User: What surface does this nanobody cover on its target, an ApeI dehydratase-like domain-containing protein from Desulfobacterales?

Target: MQEINKSMYDLSESPEGNITARFIFPPDFSGFKGHFPGRPVLPGVCKIQAVIAMIEKWHKKNVCLMEISMAKFFAPVCDNQEIIISSGKLDKVSDGTKIRASVTSGGKKIAELQLKLSVR

Starting nanobody: QVQLVESGGGVVQTGDSLMLSCTVSGHTRGYFWVGWFRQTPRKQREFVAAIQNFDDETIYGNSVKGRFTVSRDNAKNMVYLRMNSLKPEDTAVYFCAVLRRVTDEPEDEKEYDYWGQGTQVTVSS

A model of the two together, with the target as the first chain:
């Protein structure tokens, strides 16, 4: 989680009430190790971890992933490629909250996620 | 593109108060720090204070804690540094700066992406 925060920029709220942030993962980010030789590609799990990191920082709470209800991945993310993540917020009671998130880069879809999260 | 302009510097006497202003144009919304740093000719740039745009959390350098207050006016895109009980040791050029990476540690000047031109504060004996 702390390593992912180092790649997070401009964490803010949209007019619709979603949280948004920019991410740029440097070549030495640990998530690229062995994934893949010759061309770093950000693992899908790191995109989920990034959504969780945004939610934890925004709400100042620790959060656990209970369920991945949906995950669709449309394109890879390389090192130094800027992505934008837009995510729903935790509601007033955070046990079992469903969160929708989207990942884009340069206006193109990268991923769509639906996660069930709980506060720890 | 963020641009920063400091104002409010001047010459004051020991014990006086002074308020510096930083206009932040092109600023982002949400989670970023506006920090104040100061520079004398003989020392490295020193962290003074910072305010988190998201929740108004503040962090102060040890040498100014209890004497200086950082605040902001979101409607005017302004950050203020109120300096009370000024000492000759506070004489410096004061810079405001913006840090956009998500961090709990806004004291490291190397992390700041955008800097103002600086404003001189001189505290006479």
């Amino acid at each position: 989680m702390q390593e992912i925060n180092k790649s997070m920029y401009d964490l803010s709220e949209s007019p619709e009430g979603n949280i948004t942030a920019r991410f740029i993962f440097p070549p030495d980010f640990s998530g690229f190790k062995g994934h893949f030789p010759g061309r770093p590609v950000l693992p899908g799990v790191c995109k989920i971890q990034a959504v969780i990191a945004m939610i934890e920082k925004w709400h100042k709470k620790n959060v656990c992933l209970m369920e991945i209800s949906m995950a669709k991945f449309f394109a890879p993310v390389c090192d130094n490629q800027e992505i934008i993540i837009s995510s729903g917020k935790l509601d007033k009671v955070s046990d079992g909250t469903k969160i929708r998130a989207s990942v884009t880069s340069g206006g193109k879809k990268i991923a769509e996620l639906q996660l069930k999260l709980s506060v720890r | 593109q963020v641009q920063l302009v400091e104002s409010g510097g001047g010459v004051v006497q020991t014990g006086d108060s002074l308020m510096l202003s930083c206009t932040v144009s092109g600023h982002t919304r949400g989670y970023f720090w506006v920090g104040w740093f100061r520079q004398t000719p003989r020392k490295q740039r020193e962290f003074v204070a910072a305010i988190q745009n998201f929740d108004d959390e503040t962090i102060y350098g040890n040498s100014v804690k209890g004497r200086f207050t950082v605040s902001r006016d979101n409607a005017k895109n302004m950050v203020y540094l109120r300096m009370n009980s000024l000492k000759p040791e506070d004489t410096a050029v004061y810079f405001c700066a913006v840090l956009r990476r998500v961090t709990d540690e806004p004291e490291d000047e190397k992390e700041y992406d955008y800097w103002g031109q600086g404003t001189q504060v001189t505290v006479s004996s």

Model: It covers a stretch near the target's N-terminus, including Met8 to Leu11, and a helix end with Lys57, Trp58 and nearby Lys60. All structures and binding effects here are computed, not measured in a laboratory. Numbering is sequential along each chain, with no antibody scheme.

User: What does binder Phe54 to Leu do?

Model: The modelled interaction gets stronger, and Leu54 enters the baseline. Both side chains rest against target Trp58 from CDR2, so the smaller leucine may simply fit better. Elsewhere, binder Val102 gains contact with target Asn5, while binder Arg101 leaves target Lys6.

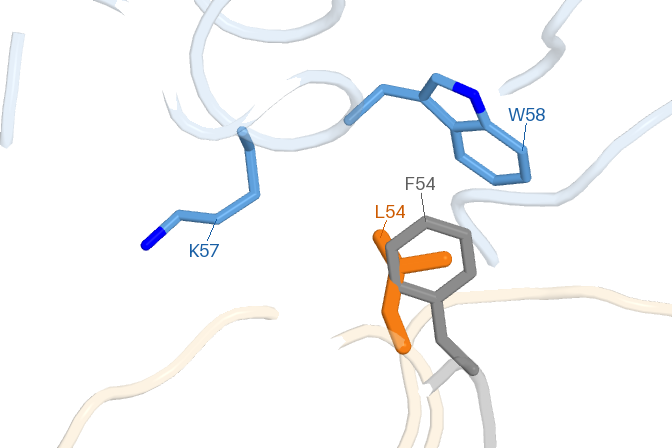
Phe54 to Leu, with the old side chain gray, the new one orange, and target Lys57 and Trp58 blue. Throughout, dashed lines are the polar contacts of just the one model drawn; a bond that most other predictions lack is treated as absent in the text.

User: And Asp104 to Glu, in CDR3?

Model: It is predicted to be tolerated, without gain, so Asp104 stays. Either acid forms a salt bridge with target Lys57, suggesting that this pairing accommodates the extra length.

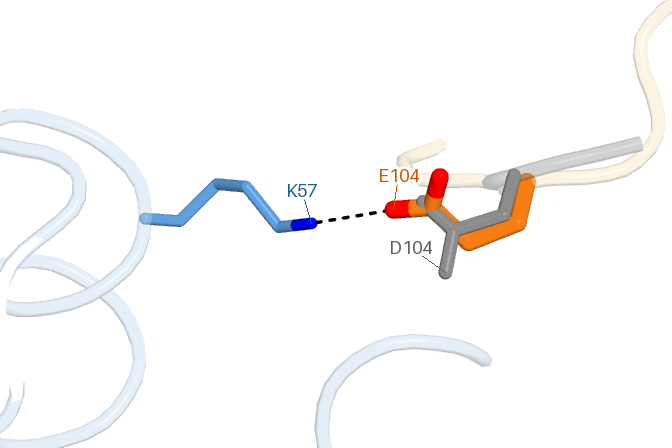
Asp104 to Glu beside target Lys57.

User: What about Gly30 to Ser, in CDR1?

Model: The modelled interaction weakens. Glycine only brushes target Leu11, Ser12 and Trp58; serine lies against Asp10, and the binder shifts. New contacts form with target Leu11 and Lys60, but binder Arg29 loses its hold on target Glu13 and Trp58, which may outweigh them.

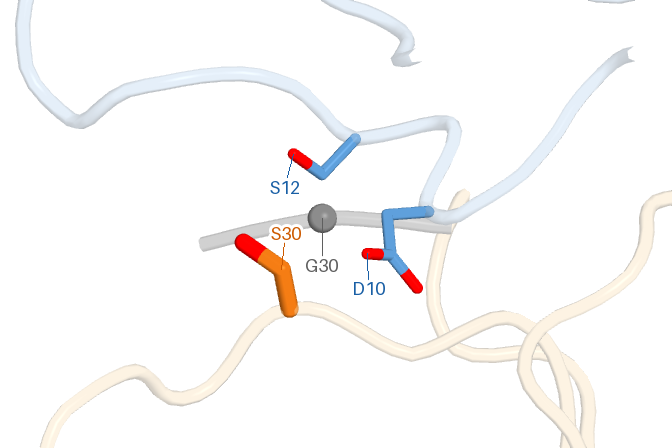
Gly30 to Ser near target Asp10 and Ser12, with the old binder overlaid on the new pose.

User: How does Leu54 to Ile fare?

Model: It is predicted to be severely damaging. Leucine sits against target Trp58, whereas the isoleucine variant cannot be placed reliably. Since phenylalanine also fits here, branching next to the backbone may be the problem.

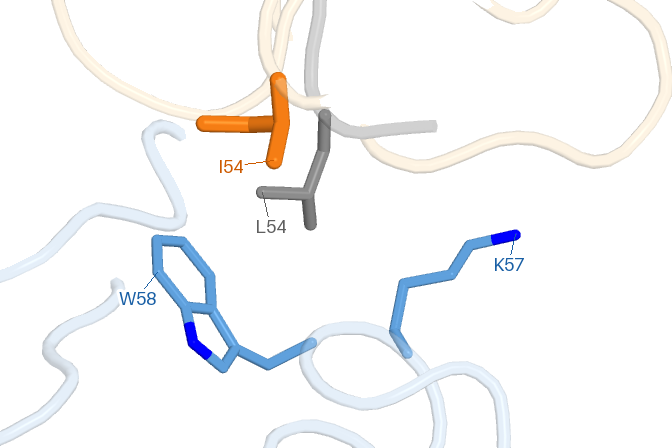
Leu54 to Ile beside target Lys57 and Trp58.

User: And Asp55 to Tyr, in CDR2?

Model: This edit is predicted to be advantageous and joins the baseline. Tyrosine gives up aspartate's salt bridge to target Lys60 but still lies against it, and hydrogen-bonds to the backbone of target Lys57. The binder's own Glu57 now pairs with Lys60, plausibly replacing the lost bridge, and binder Arg101 regains target Lys6.

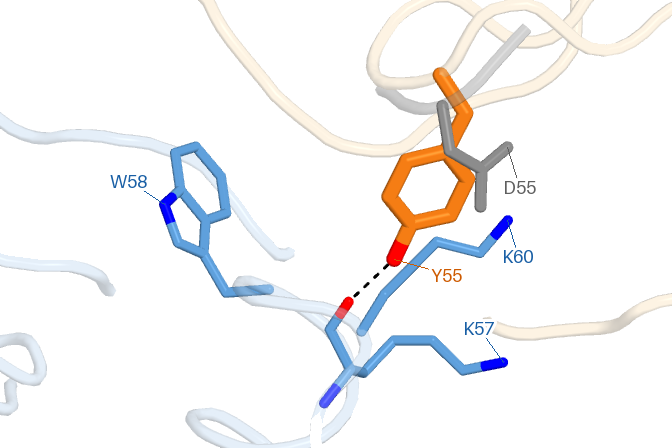
Asp55 to Tyr with target Lys57, Trp58 and Lys60.

User: What happens with Glu107 to Asp?

Model: The modelled interaction is essentially unchanged, and the baseline keeps Glu107. Neither acid at this CDR3 position makes lasting contact with the target.

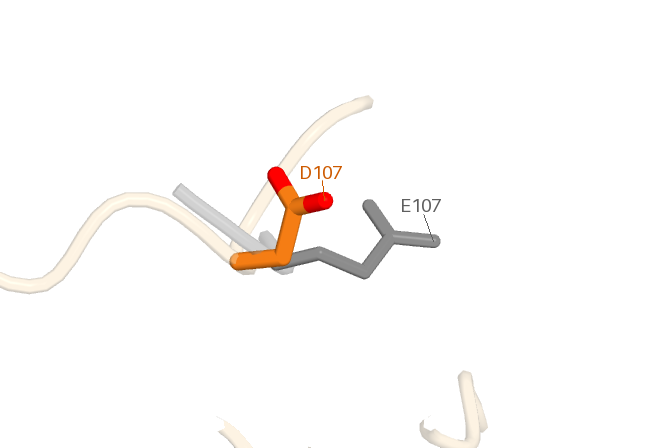
Glu107 to Asp, with no target residue near enough to draw.

User: And Val102 to Leu, in CDR3?

Model: The modelled interaction gets much weaker. Valine nestles among target Asn5, Met8 and Lys57, with a backbone hydrogen bond to Met8. Leucine leaves no dependable binding arrangement, perhaps because its extra carbon overfills that space.

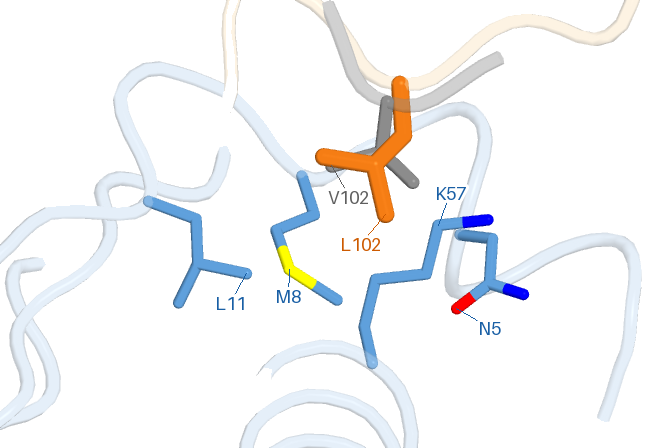
Val102 to Leu among target Asn5, Met8, Leu11 and Lys57.

User: What does Asn53 to Ser do?

Model: It is predicted to be damaging. Neither residue at this CDR2 position steadily touches the target. Binder Tyr55 moves its hydrogen bond from the backbone of target Lys57 to that of Trp58, but this does not clearly explain the loss.

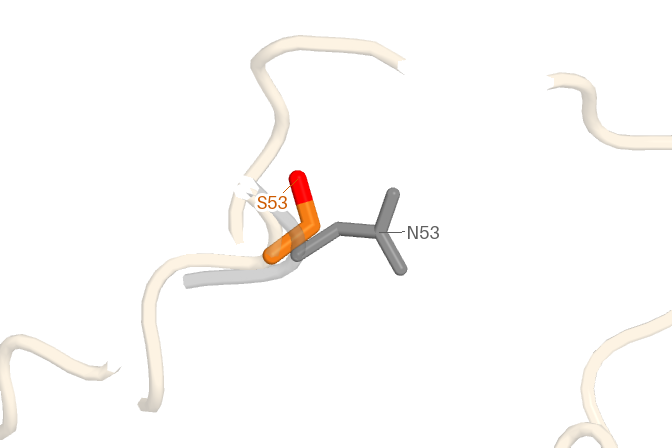
Asn53 to Ser, with no target residue near enough to draw.

User: How about Arg29 to Gln, in CDR1?

Model: The modelled interaction gets weaker. Despite the like charge of target Lys89 nearby, arginine holds target Glu13 through a salt bridge and a backbone hydrogen bond, and leans on Trp58. Neutral glutamine merely grazes Ser12. A new hydrogen bond from binder Arg101 to the target's Lys6 backbone apparently cannot compensate.

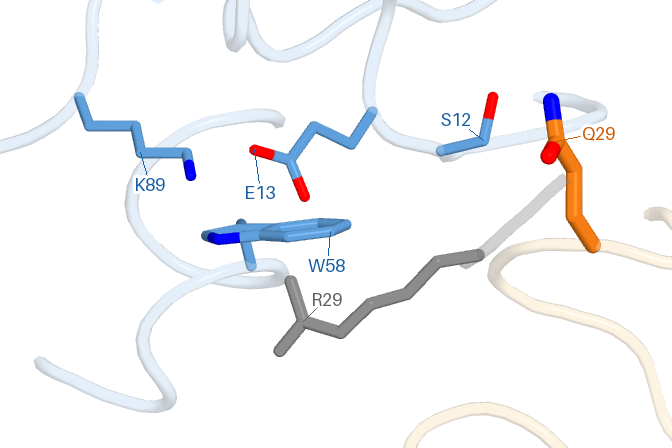
Arg29 to Gln with target Ser12, Glu13, Trp58 and Lys89.

User: And Arg29 to Tyr?

Model: This too is predicted to be damaging. The contacts with target Glu13 and Trp58 vanish, leaving a faint touch on Ser12. An aromatic ring seems no substitute for a long, positive side chain.

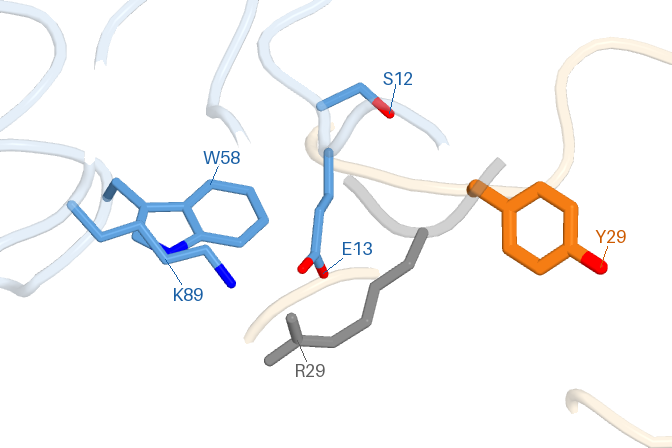
Arg29 to Tyr with target Ser12, Glu13, Trp58 and Lys89.

User: What about Asp104 to Asn?

Model: The modelled interaction weakens sharply. The salt bridge to target Lys57 disappears, and asparagine finds no steady partner. Other contacts rearrange, with binder Arg101 and Val102 losing target Lys6 and Asn5, respectively. Since glutamate is tolerated, charge appears to matter more than size.

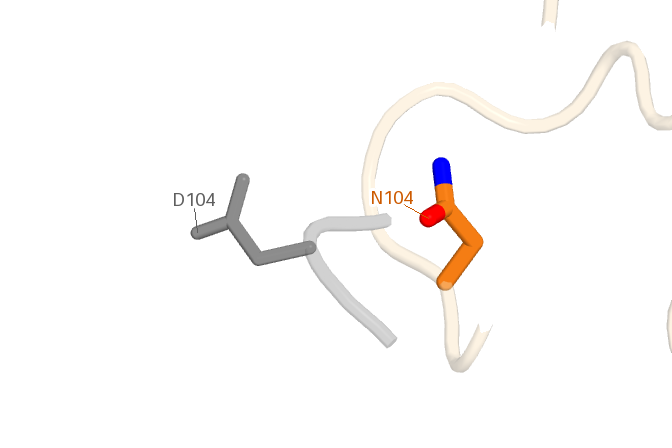
Asp104 to Asn, with the old binder overlaid on the new pose and no target residue drawn.

User: And Tyr31 to Thr, in CDR1?

Model: It is predicted to be highly damaging. Tyrosine lies against target Leu11 and Lys57 and shares a backbone hydrogen bond with Leu11. With threonine, the binder's placement becomes uncertain, possibly because so short a side chain cannot span both residues.

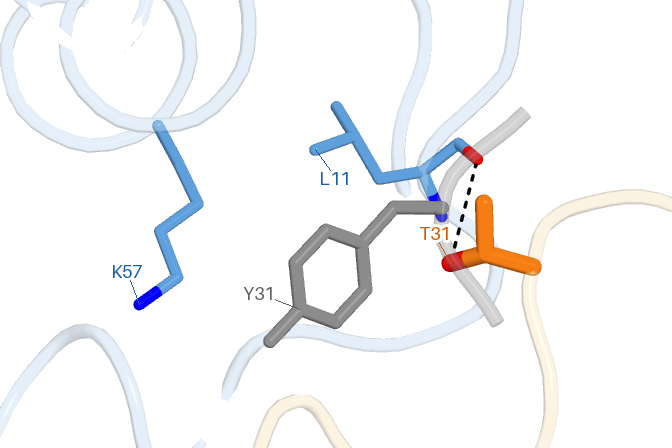
Tyr31 to Thr beside target Leu11 and Lys57.

User: How does Tyr55 to Ser fare?

Model: The modelled interaction becomes far weaker. Serine loses the hydrogen bond to the target's Lys57 backbone and scarcely reaches Lys60, whose salt bridge with binder Glu57 also breaks. A hydroxyl seems insufficient without the ring's reach and surface.

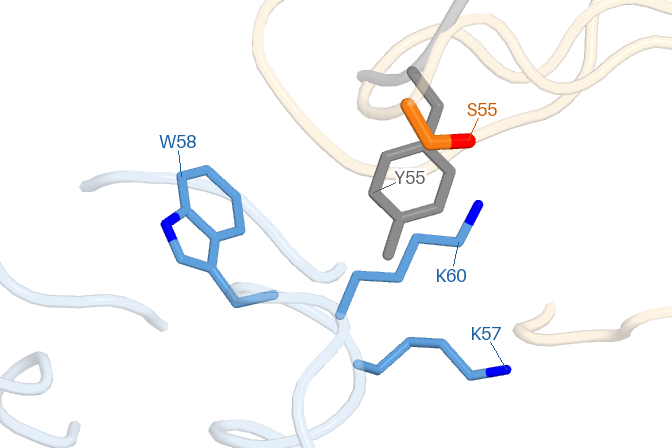
Tyr55 to Ser with target Lys57, Trp58 and Lys60.

User: What about a round combining Arg101 to Trp and Val102 to Leu?

Model: This CDR3 pair is predicted to be very damaging. In the baseline, Arg101 rests on target Lys6 and Tyr9, and Val102 on Asn5, Met8 and Lys57; the variant has no trustworthy placement. Leu102 alone already causes a large loss, so tryptophan's own effect is unknown.

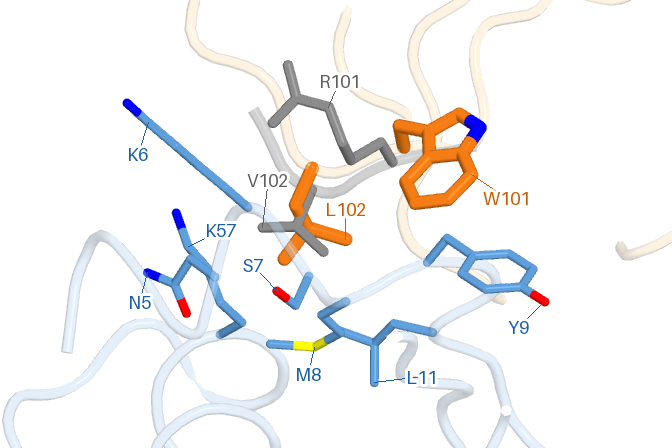
Arg101 to Trp and Val102 to Leu, with target residues including Asn5, Lys6, Met8, Tyr9 and Lys57.

User: And Gly30 to Val?

Model: The modelled interaction weakens. Valine makes firmer contact with target Ser12 than glycine does, and binder Tyr55 adds a hydrogen bond to the target's Trp58 backbone, so the contacts do not explain it. With serine also unfavorable, the loop may need glycine's backbone freedom.

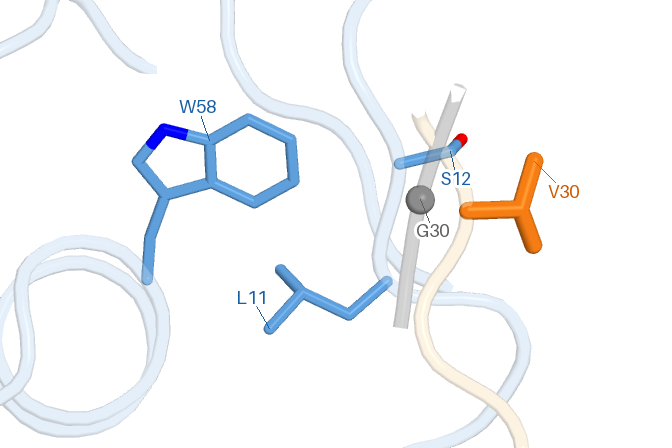
Gly30 to Val near target Leu11, Ser12 and Trp58.

User: What about a round combining Thr28 to Arg and Asn53 to Ser?

Model: The modelled interaction gets stronger, and both edits enter the baseline. In CDR1, threonine only skims target Ser12 and Glu13, whereas the longer arginine hydrogen-bonds to Ser12 and Thr20. Binder position 53 still has no steady contact. Ser53 alone is damaging on the same baseline, so the gain probably comes from Arg28.

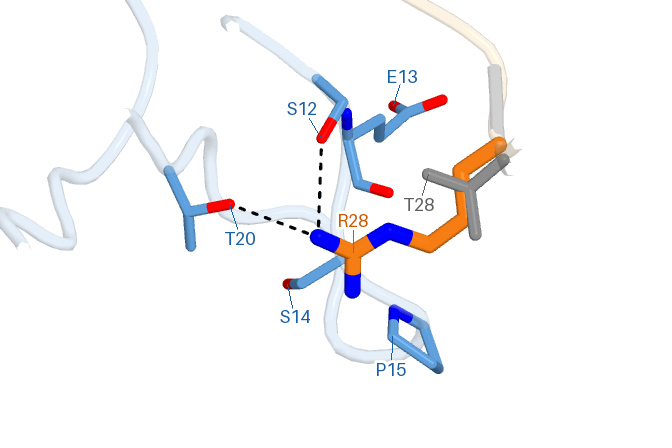
Thr28 to Arg with target Ser12, Glu13, Ser14, Pro15 and Thr20.

User: And Arg29 to Asn?

Model: It is predicted to be damaging. Asparagine keeps the backbone hydrogen bond to target Glu13 and adds another hydrogen bond to that residue, but loses the salt bridge and the Trp58 contact. Hydrogen bonding apparently cannot replace arginine's charge and length.

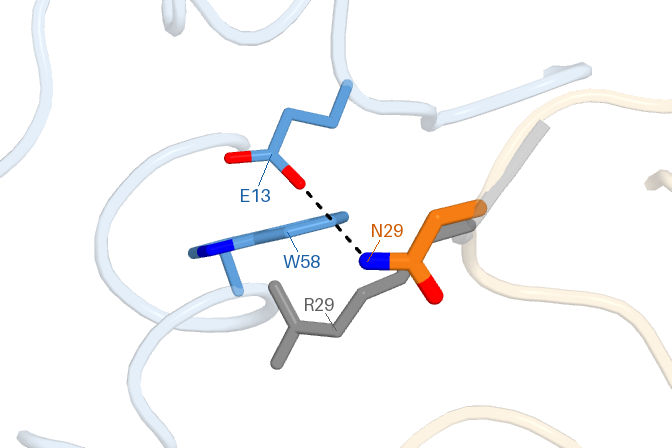
Arg29 to Asn beside target Glu13 and Trp58.

User: What does Arg101 to Ser do?

Model: The modelled interaction gets weaker. Arginine lies along target Lys6 and Tyr9, while serine only brushes Met8 and Tyr9. Binder Arg28, Val102 and Thr103 pick up target Ser14, Leu11 and Lys6, respectively, but seemingly do not make up for the lost packing.

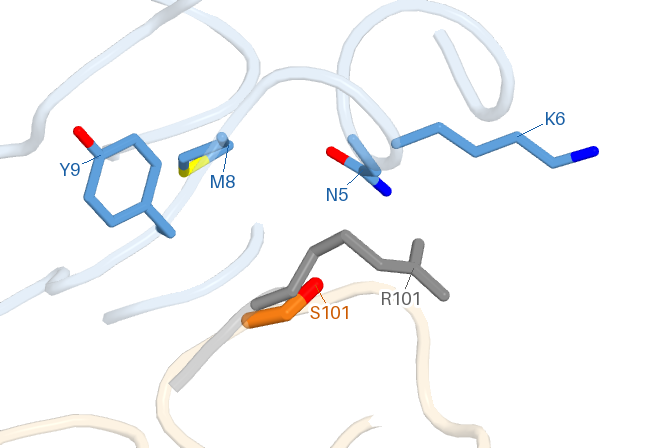
Arg101 to Ser with target Asn5, Lys6, Met8 and Tyr9.

User: Which design comes out best, and what does this target want?

Model: The best carries Thr28 to Arg, Asn53 to Ser, Phe54 to Leu and Asp55 to Tyr. Its interface is confidently predicted, and its modelled interaction is far stronger than the starting design's.

Final nanobody: QVQLVESGGGVVQTGDSLMLSCTVSGHRRGYFWVGWFRQTPRKQREFVAAIQSLYDETIYGNSVKGRFTVSRDNAKNMVYLRMNSLKPEDTAVYFCAVLRRVTDEPEDEKEYDYWGQGTQVTVSS

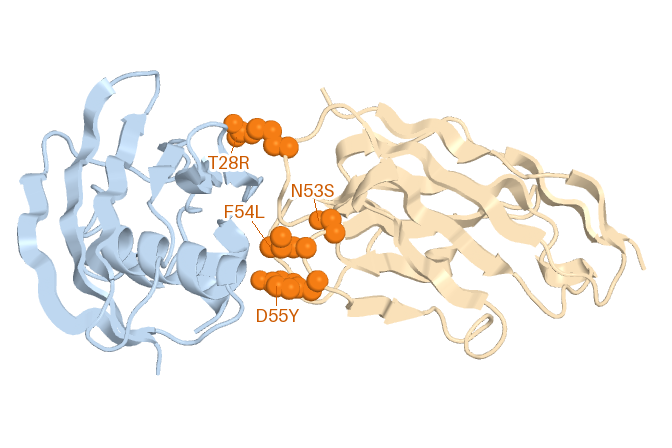
The final complex, with the target pale blue, the binder pale orange and the changed side chains as orange spheres.

In CDR1, the predictions favor arginine at 28 reaching target Ser12 and Thr20, arginine at 29 for target Glu13 and Trp58, glycine at 30, and tyrosine at 31 across target Leu11 and Lys57. In CDR2, they favor leucine at 54 against target Trp58 and tyrosine at 55 bonding to the helix end, with binder Glu57 pairing with target Lys60. In CDR3, they favor a long arginine at 101 along target Lys6 and Tyr9, a compact valine at 102 beside target Met8, and an acid at 104 for target Lys57. Binder Arg100 also pairs with target Asp10, though no edit tests it.

The predictions argue against neutralizing binder positions 29 or 104, adding a side chain at 30, or putting small polar residues at 31, 55 or 101. They also disfavor isoleucine at 54 and leucine at 102, where hydrophobic character seems insufficient without a matching shape.